Interviewer: A phenylalanine sits on a strand of our target, a bacterial polyketide cyclase, in a site it shares with tryptophans, methionines and acidic loops. The binder is a helical minibinder of 74 residues.

The target is: MENPIKVQTSIHAPVDTVWDAFNDPEAVKHWNSAAPDWHCPKASNDLSLGGRFNYTMAARDGSMEFDFTGTYTDIEEHKRIGYTLGDGRKVRLQFEQEGDHTLVTELFEAEQQNPRELQEGGWQAILDNFKKHVEAK

The starting binder is: MKTAYERLKELMKAYKNQPGYQELQRFFARIVMAFMLGGDPDVIDRAIDRALERFPDSADAQATFRSFREALRQ

Computed backbone of the complex, before any changes:
């Protein structure tokens, strides 16, 4: 992975809870948006090496939807996930239990059209919404 | 040569206070999000088509949406 963008959050929950919420398609439908005007109406996830996830990202006004997809290249339960996005970019996640919290780190390759800061902000916003979802349980 | 995103910034600045500004913002926000998340190029291309149809009288909007289409083809 070359020159990745890093986003990170600390979640007040045990690592198995964080892992399950990250990977359960029913949970994904509740947290997987960067902004309130988007939602995830459909999600599927075959969490195995060479398996795929497909999360439908839809604007709430119905103007657009697209699939956010990946193919898994590395999995260690409760510790790390690696996948390749539908456009070929690599992503890595790490889950580290630190006392009563889980540190989630996400590294991803930048796409070439939008500024890195905009991409960082968008991916961080999704991760922040995930934190909010887990901690609201 | 300006990138599609640089053209977008200039367009939004020039379009401020004109009718349709918020709708223009929404079209661009949708396209930018799909680029960032690796959306299917055919889906993005169709969204660009809808945007071109919606803003037929703005040469600057037309040029900006077409530069996103060109970036999609790279």

Designer: That phenylalanine is target F66, met mainly by the binder's second helix. Every structure and binding effect here is computed, not measured.

Interviewer: The starting binder is our working design. Is A to P at position 47 an improvement?

Designer: No, it's a predicted step backward. Proline keeps alanine's contact with target M64, but binder R50 loses its hydrogen bond to target S63, and binder M36 leaves target N114 and L118. Lacking a backbone NH, proline probably distorts helix 3.

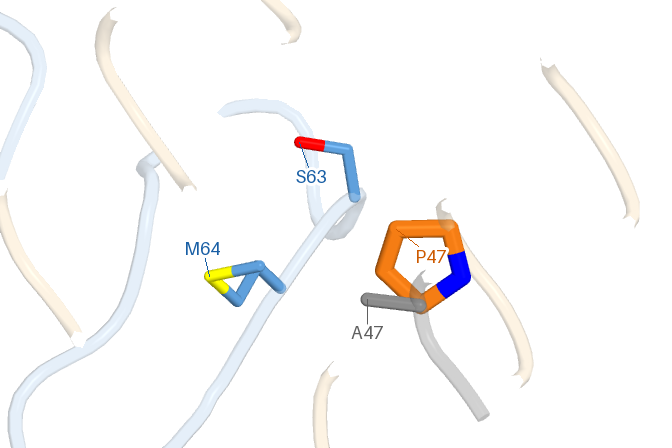
A to P at position 47, with the old side chain gray, the new one orange and target S63 and M64 blue. Only one of the repeated predictions is pictured each time, with dashes for its possible hydrogen bonds; only those that persist from model to model count as bonds in the text.

Interviewer: Do R to Y at position 26 and F to S at position 68 push affinity up or down?

Designer: Far down, in the prediction. Binder R26 in helix 2 only grazes target D61, and binder F68 in helix 4 has no lasting target contact, yet the mutant can't be placed reliably. Losing the phenylalanine may weaken the binder's core, though neither mutation is isolated.

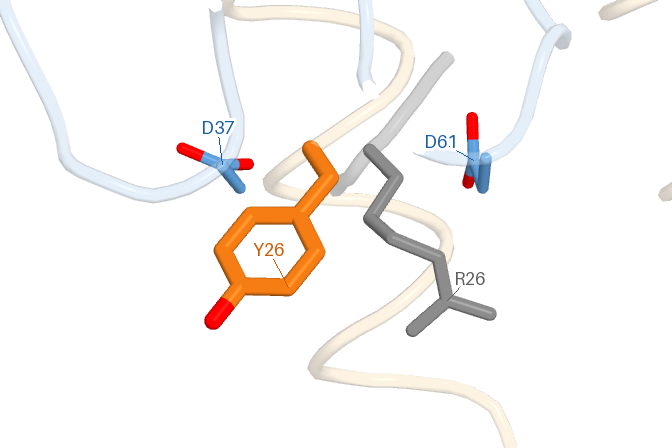
R to Y at position 26, with target D37 and D61.

Interviewer: True or false: with V to P at position 32 and F to S at position 35, binding stays about equal?

Designer: False; predicted binding is much worse. In the working design, V32 makes a backbone hydrogen bond with target N114, and F35 rests against target Q113. The mutant has no dependable placement. Proline may disrupt helix 2, while serine gives up a broad nonpolar surface.

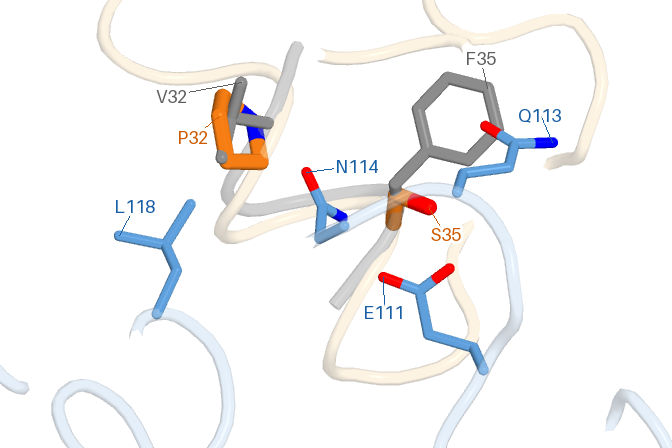
V to P at position 32 and F to S at position 35, with target E111, Q113, N114 and L118.

Interviewer: Will I to G at position 44 let the binder engage more strongly?

Designer: No, far less strongly, as modelled. The isoleucine only brushes target M64, yet without it no convincing complex emerges. Glycine removes bulk and favors flexibility, so I suspect helix 3 loses its support.

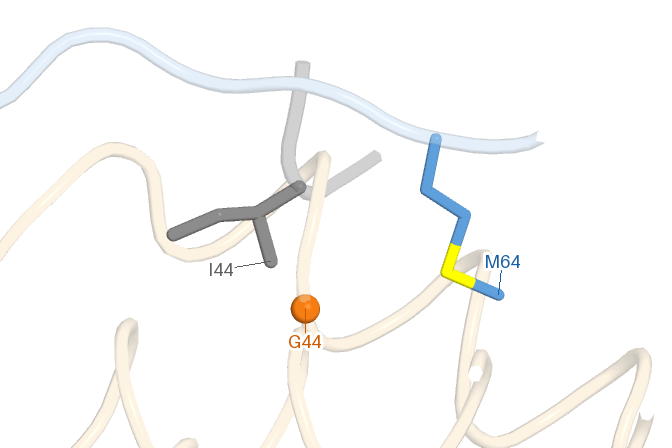
I to G at position 44, with target M64.

Interviewer: Suppose we take Y to M at position 5 and R to N at position 50. An upgrade?

Designer: No, a large predicted downgrade. The binder sits differently, with position 5 in helix 1 trading target P115 and L118 for G121. In helix 3, the shorter asparagine loses arginine's hydrogen bond to the backbone of target S63. Either change could be responsible.

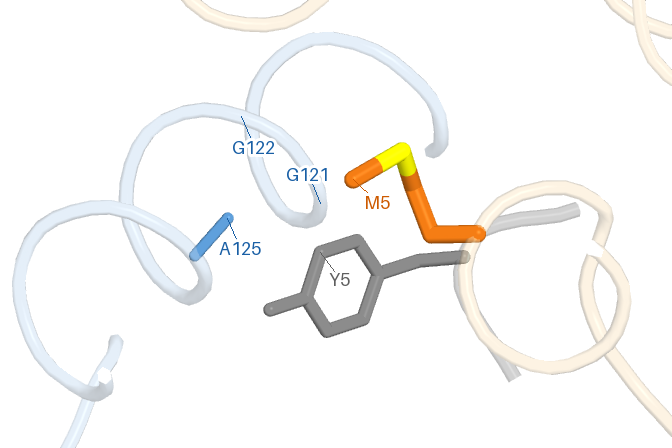
Y to M at position 5, the old binder laid onto the new pose, with target G121, G122 and A125.

Interviewer: Does V to K at position 32 with G to Y at position 39 improve on the working design?

Designer: No, it's a big step backward in predicted binding, and the mutant's placement is uncertain. Beforehand, binder V32 has its backbone bond with target N114, and the loop glycine skims target F66 and D67. Added charge or bulk may fit poorly there.

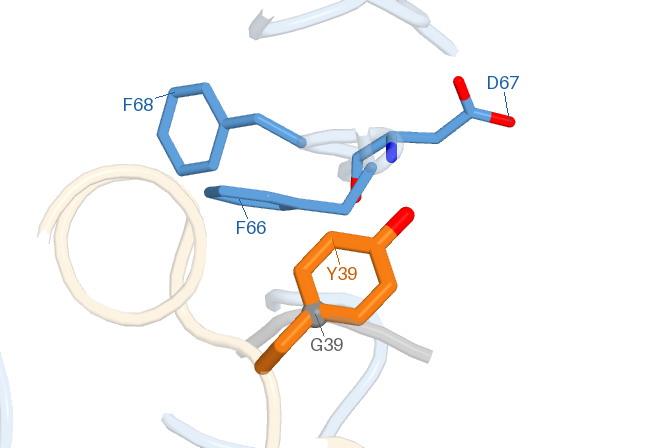
G to Y at position 39, the mutant laid onto the earlier pose, with target F66, D67 and F68.

Interviewer: I'd welcome your opinion on L to F at position 37. Affinity up or down?

Designer: Up, by prediction. This helix 2 leucine lies against target M57, F66, F68, W123 and I126. Phenylalanine keeps them all and adds target A34 and G122, suggesting that the larger ring fills this aromatic pocket better. Elsewhere, binder R30 settles against target S63, while binder M36 and V43 lose target N114 and F66, respectively. This becomes the working design.

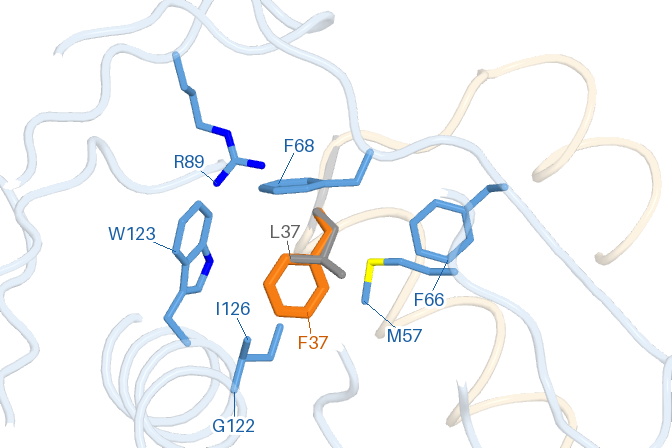
L to F at position 37, with target M57, F66, F68, G122, W123 and I126.

Interviewer: My claim is that R to A at position 30 with F to L at position 37 leaves binding about equal. True?

Designer: False; computed binding is far worse. Alanine in helix 2 still touches target W38 and M64, but loses arginine's salt bridge to D61 and hydrogen bond to S63. Leucine gives up target A34, G122 and I126. Undoing the previous gain probably explains part of the drop.

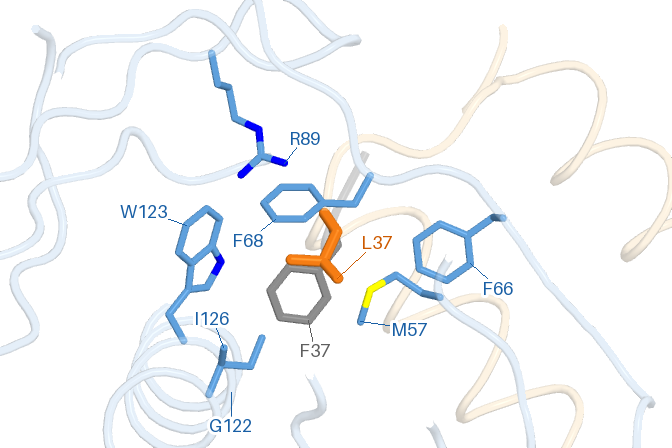
F to L at position 37, with target M57, F66, F68, G122, W123 and I126.

Interviewer: Will F to I at position 35 and G to A at position 39 make the binder hold more strongly?

Designer: Yes, more strongly, as predicted. Isoleucine keeps target Q113 and adds E111, while alanine's methyl turns a glancing touch on target F66 into packing. Binder R30 gains a salt bridge with target D37, and binder V32 reaches target L118, though contacts from binder A47 and A71 fade. Neither mutation can take sole credit, and both join the working design.

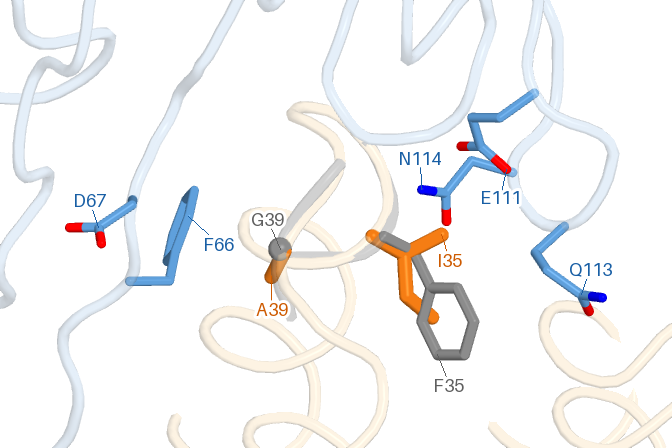
F to I at position 35 and G to A at position 39, with target F66, D67, E111 and Q113.

Interviewer: Would R to H at position 30 with D to T at position 40 be an upgrade?

Designer: No, a predicted downgrade. Histidine retains target W38, S63 and M64 but loses A59 and the salt bridges to D37 and D61, plausibly because it is shorter and mostly neutral. Loop position 40 makes no consistent contact either way, although an indirect effect is possible.

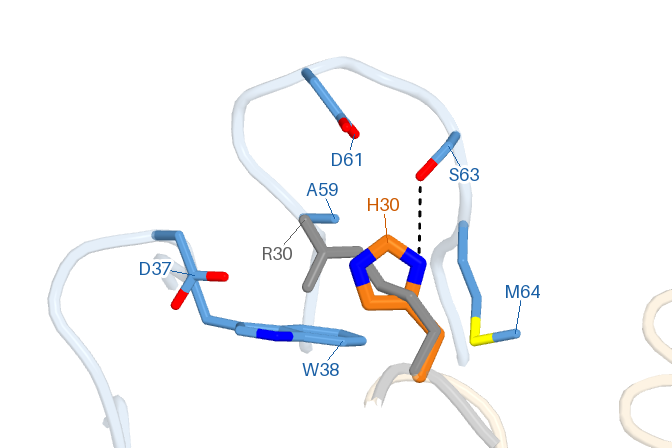
R to H at position 30, with target D37, W38, D61, S63 and M64.

Interviewer: Is Y to L at position 5 an improvement?

Designer: No, it's predicted to be on par. Tyrosine leans on target P115 and L118, whereas leucine meets Q113 and N114, with a backbone hydrogen bond to Q113. Binder V32 also loses target L118. The exchanges seem to cancel, and tyrosine stays.

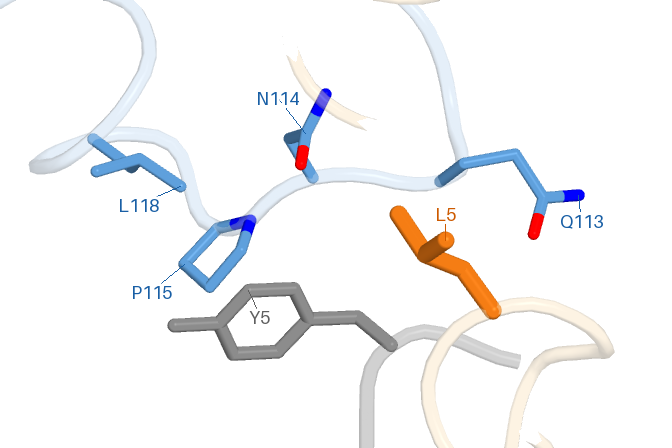
Y to L at position 5, with target Q113, N114, P115 and L118.

Interviewer: Which way does affinity go with R to K at position 30 and F to Q at position 37?

Designer: Down, as computed. Lysine keeps the salt bridge to target D61 but not D37. Polar glutamine leaves most of the pocket, retaining target F66 and hydrogen bonding to the backbone of target A34. The binder shifts, and its Y5 loses target P115 and L118.

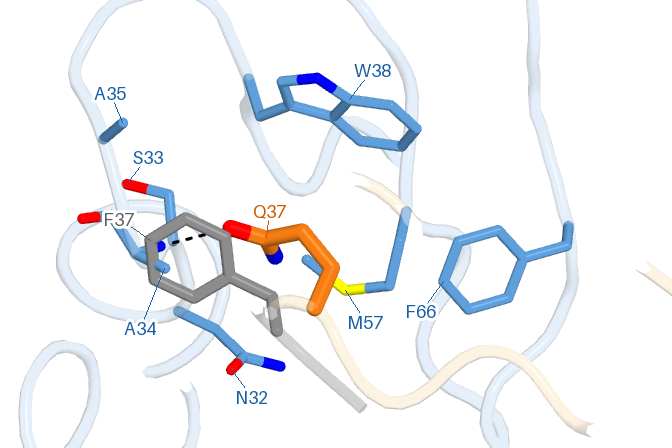
F to Q at position 37, the old binder laid onto the new pose, with target S33, A34, W38 and F66.

Interviewer: True or false: R to K at position 26 with A to R at position 47 binds about like the working design?

Designer: True, in the prediction. Lysine grazes target D61 just as arginine does. Binder R47 reaches further than alanine, lying against target S63 and M64 and hydrogen bonding to the S63 backbone, but binder V43 loses target F66, perhaps offsetting that. Neither mutation is kept.

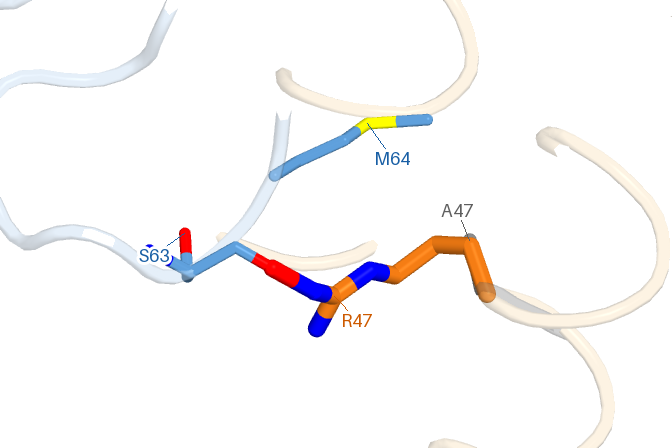
A to R at position 47, with target S63 and M64.

Interviewer: Will T to Y at position 3 and V to T at position 43 strengthen engagement?

Designer: No, it's expected to weaken. Loop position 3 loses its faint touch on target Q113. In helix 3, valine nestles against target M64 and F66, whereas threonine merely skims E65 and F66. A hydroxyl may suit that greasy patch poorly, though the effects aren't separated.

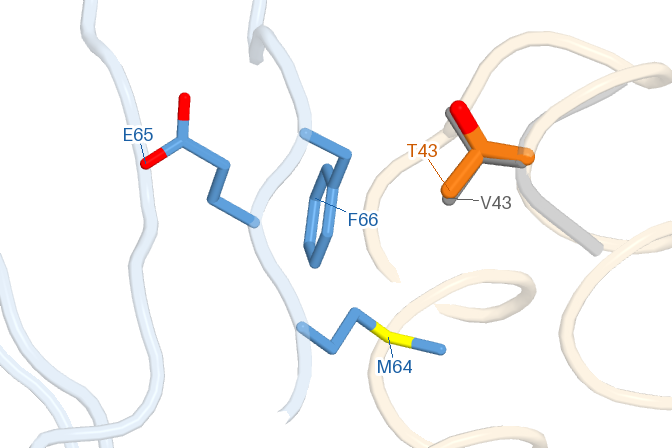
V to T at position 43, with target M64, E65 and F66.

Interviewer: Suppose someone swaps Y to Q at position 5 and A to F at position 39. An upgrade?

Designer: No, a steep downgrade, as modelled. Glutamine keeps target P115, loses L118 and hydrogen bonds to N114. Binder F39 touches target F66 as alanine does, while binder F37 loses target G122. Crowding is possible, but these contacts don't explain so large a fall.

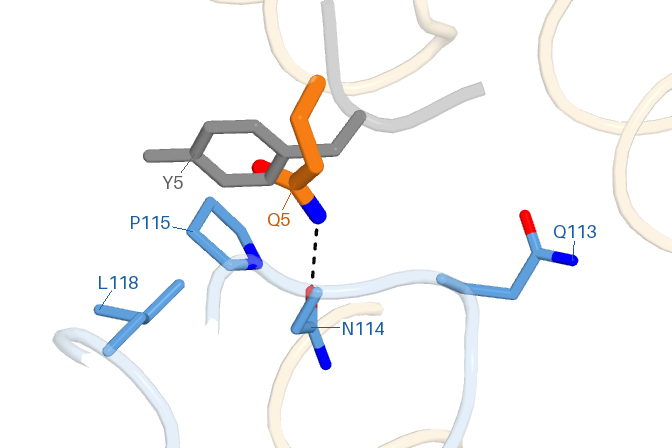
Y to Q at position 5, with target Q113, N114, P115 and L118.

Interviewer: Is A to K at position 4 with M to L at position 33 an improvement?

Designer: No, a step backward in predicted binding. Lysine in helix 1 loses alanine's light contact with target Q113. In helix 2, leucine keeps target W38 and F66 but loses A34, and binder V43 leaves target F66. Flexible methionine may fit better than branched leucine.

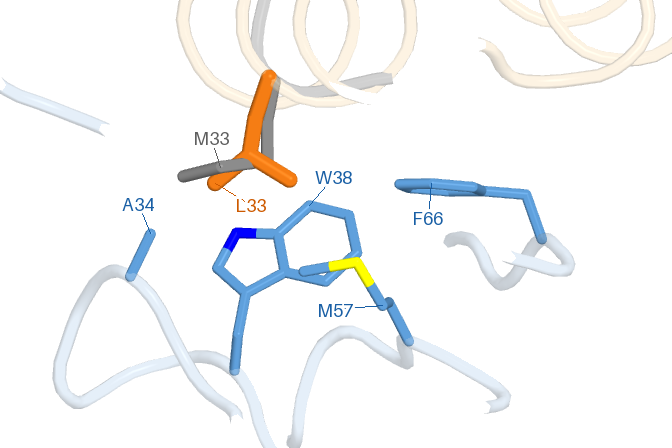
M to L at position 33, with target A34, W38, M57 and F66.

Interviewer: Which design comes out best?

Designer: The one carrying F to I at position 35, L to F at position 37 and G to A at position 39. It has a confidently modelled interface and is predicted to bind far better than the start.

Its sequence is: MKTAYERLKELMKAYKNQPGYQELQRFFARIVMAIMFGADPDVIDRAIDRALERFPDSADAQATFRSFREALRQ

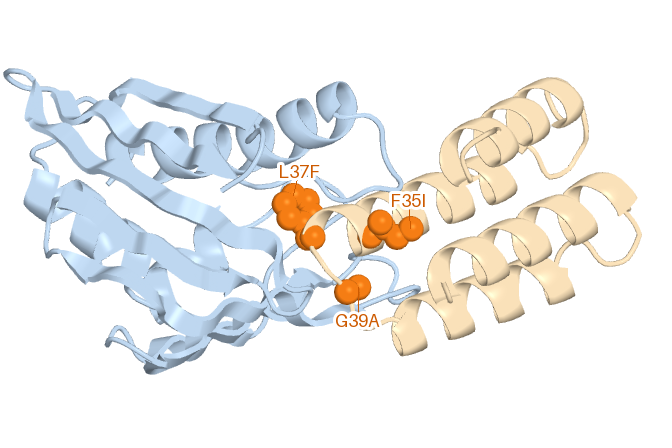
The final complex, with the target pale blue, the binder pale orange and side chains that differ from the start as orange spheres.

Interviewer: So what does this target want?

Designer: The predictions favor phenylalanine at binder position 37, in the pocket around target F66, F68 and W123, the only gain traced to a single mutation. They favor arginine at 30, bridging target D37 and D61, though its replacements all come with a second mutation. On similarly paired evidence, they favor nonpolar binder M33, V43 and a small A39 around target F66, and binder I35 beside target E111 and Q113. Position 5 accepts tyrosine or leucine.

They disfavor proline or glycine at the helical positions tried, and mutants that put polar residues at 37 or 43 or bulky rings at 39. Even a residue with little target contact, like binder I44, appears worth preserving.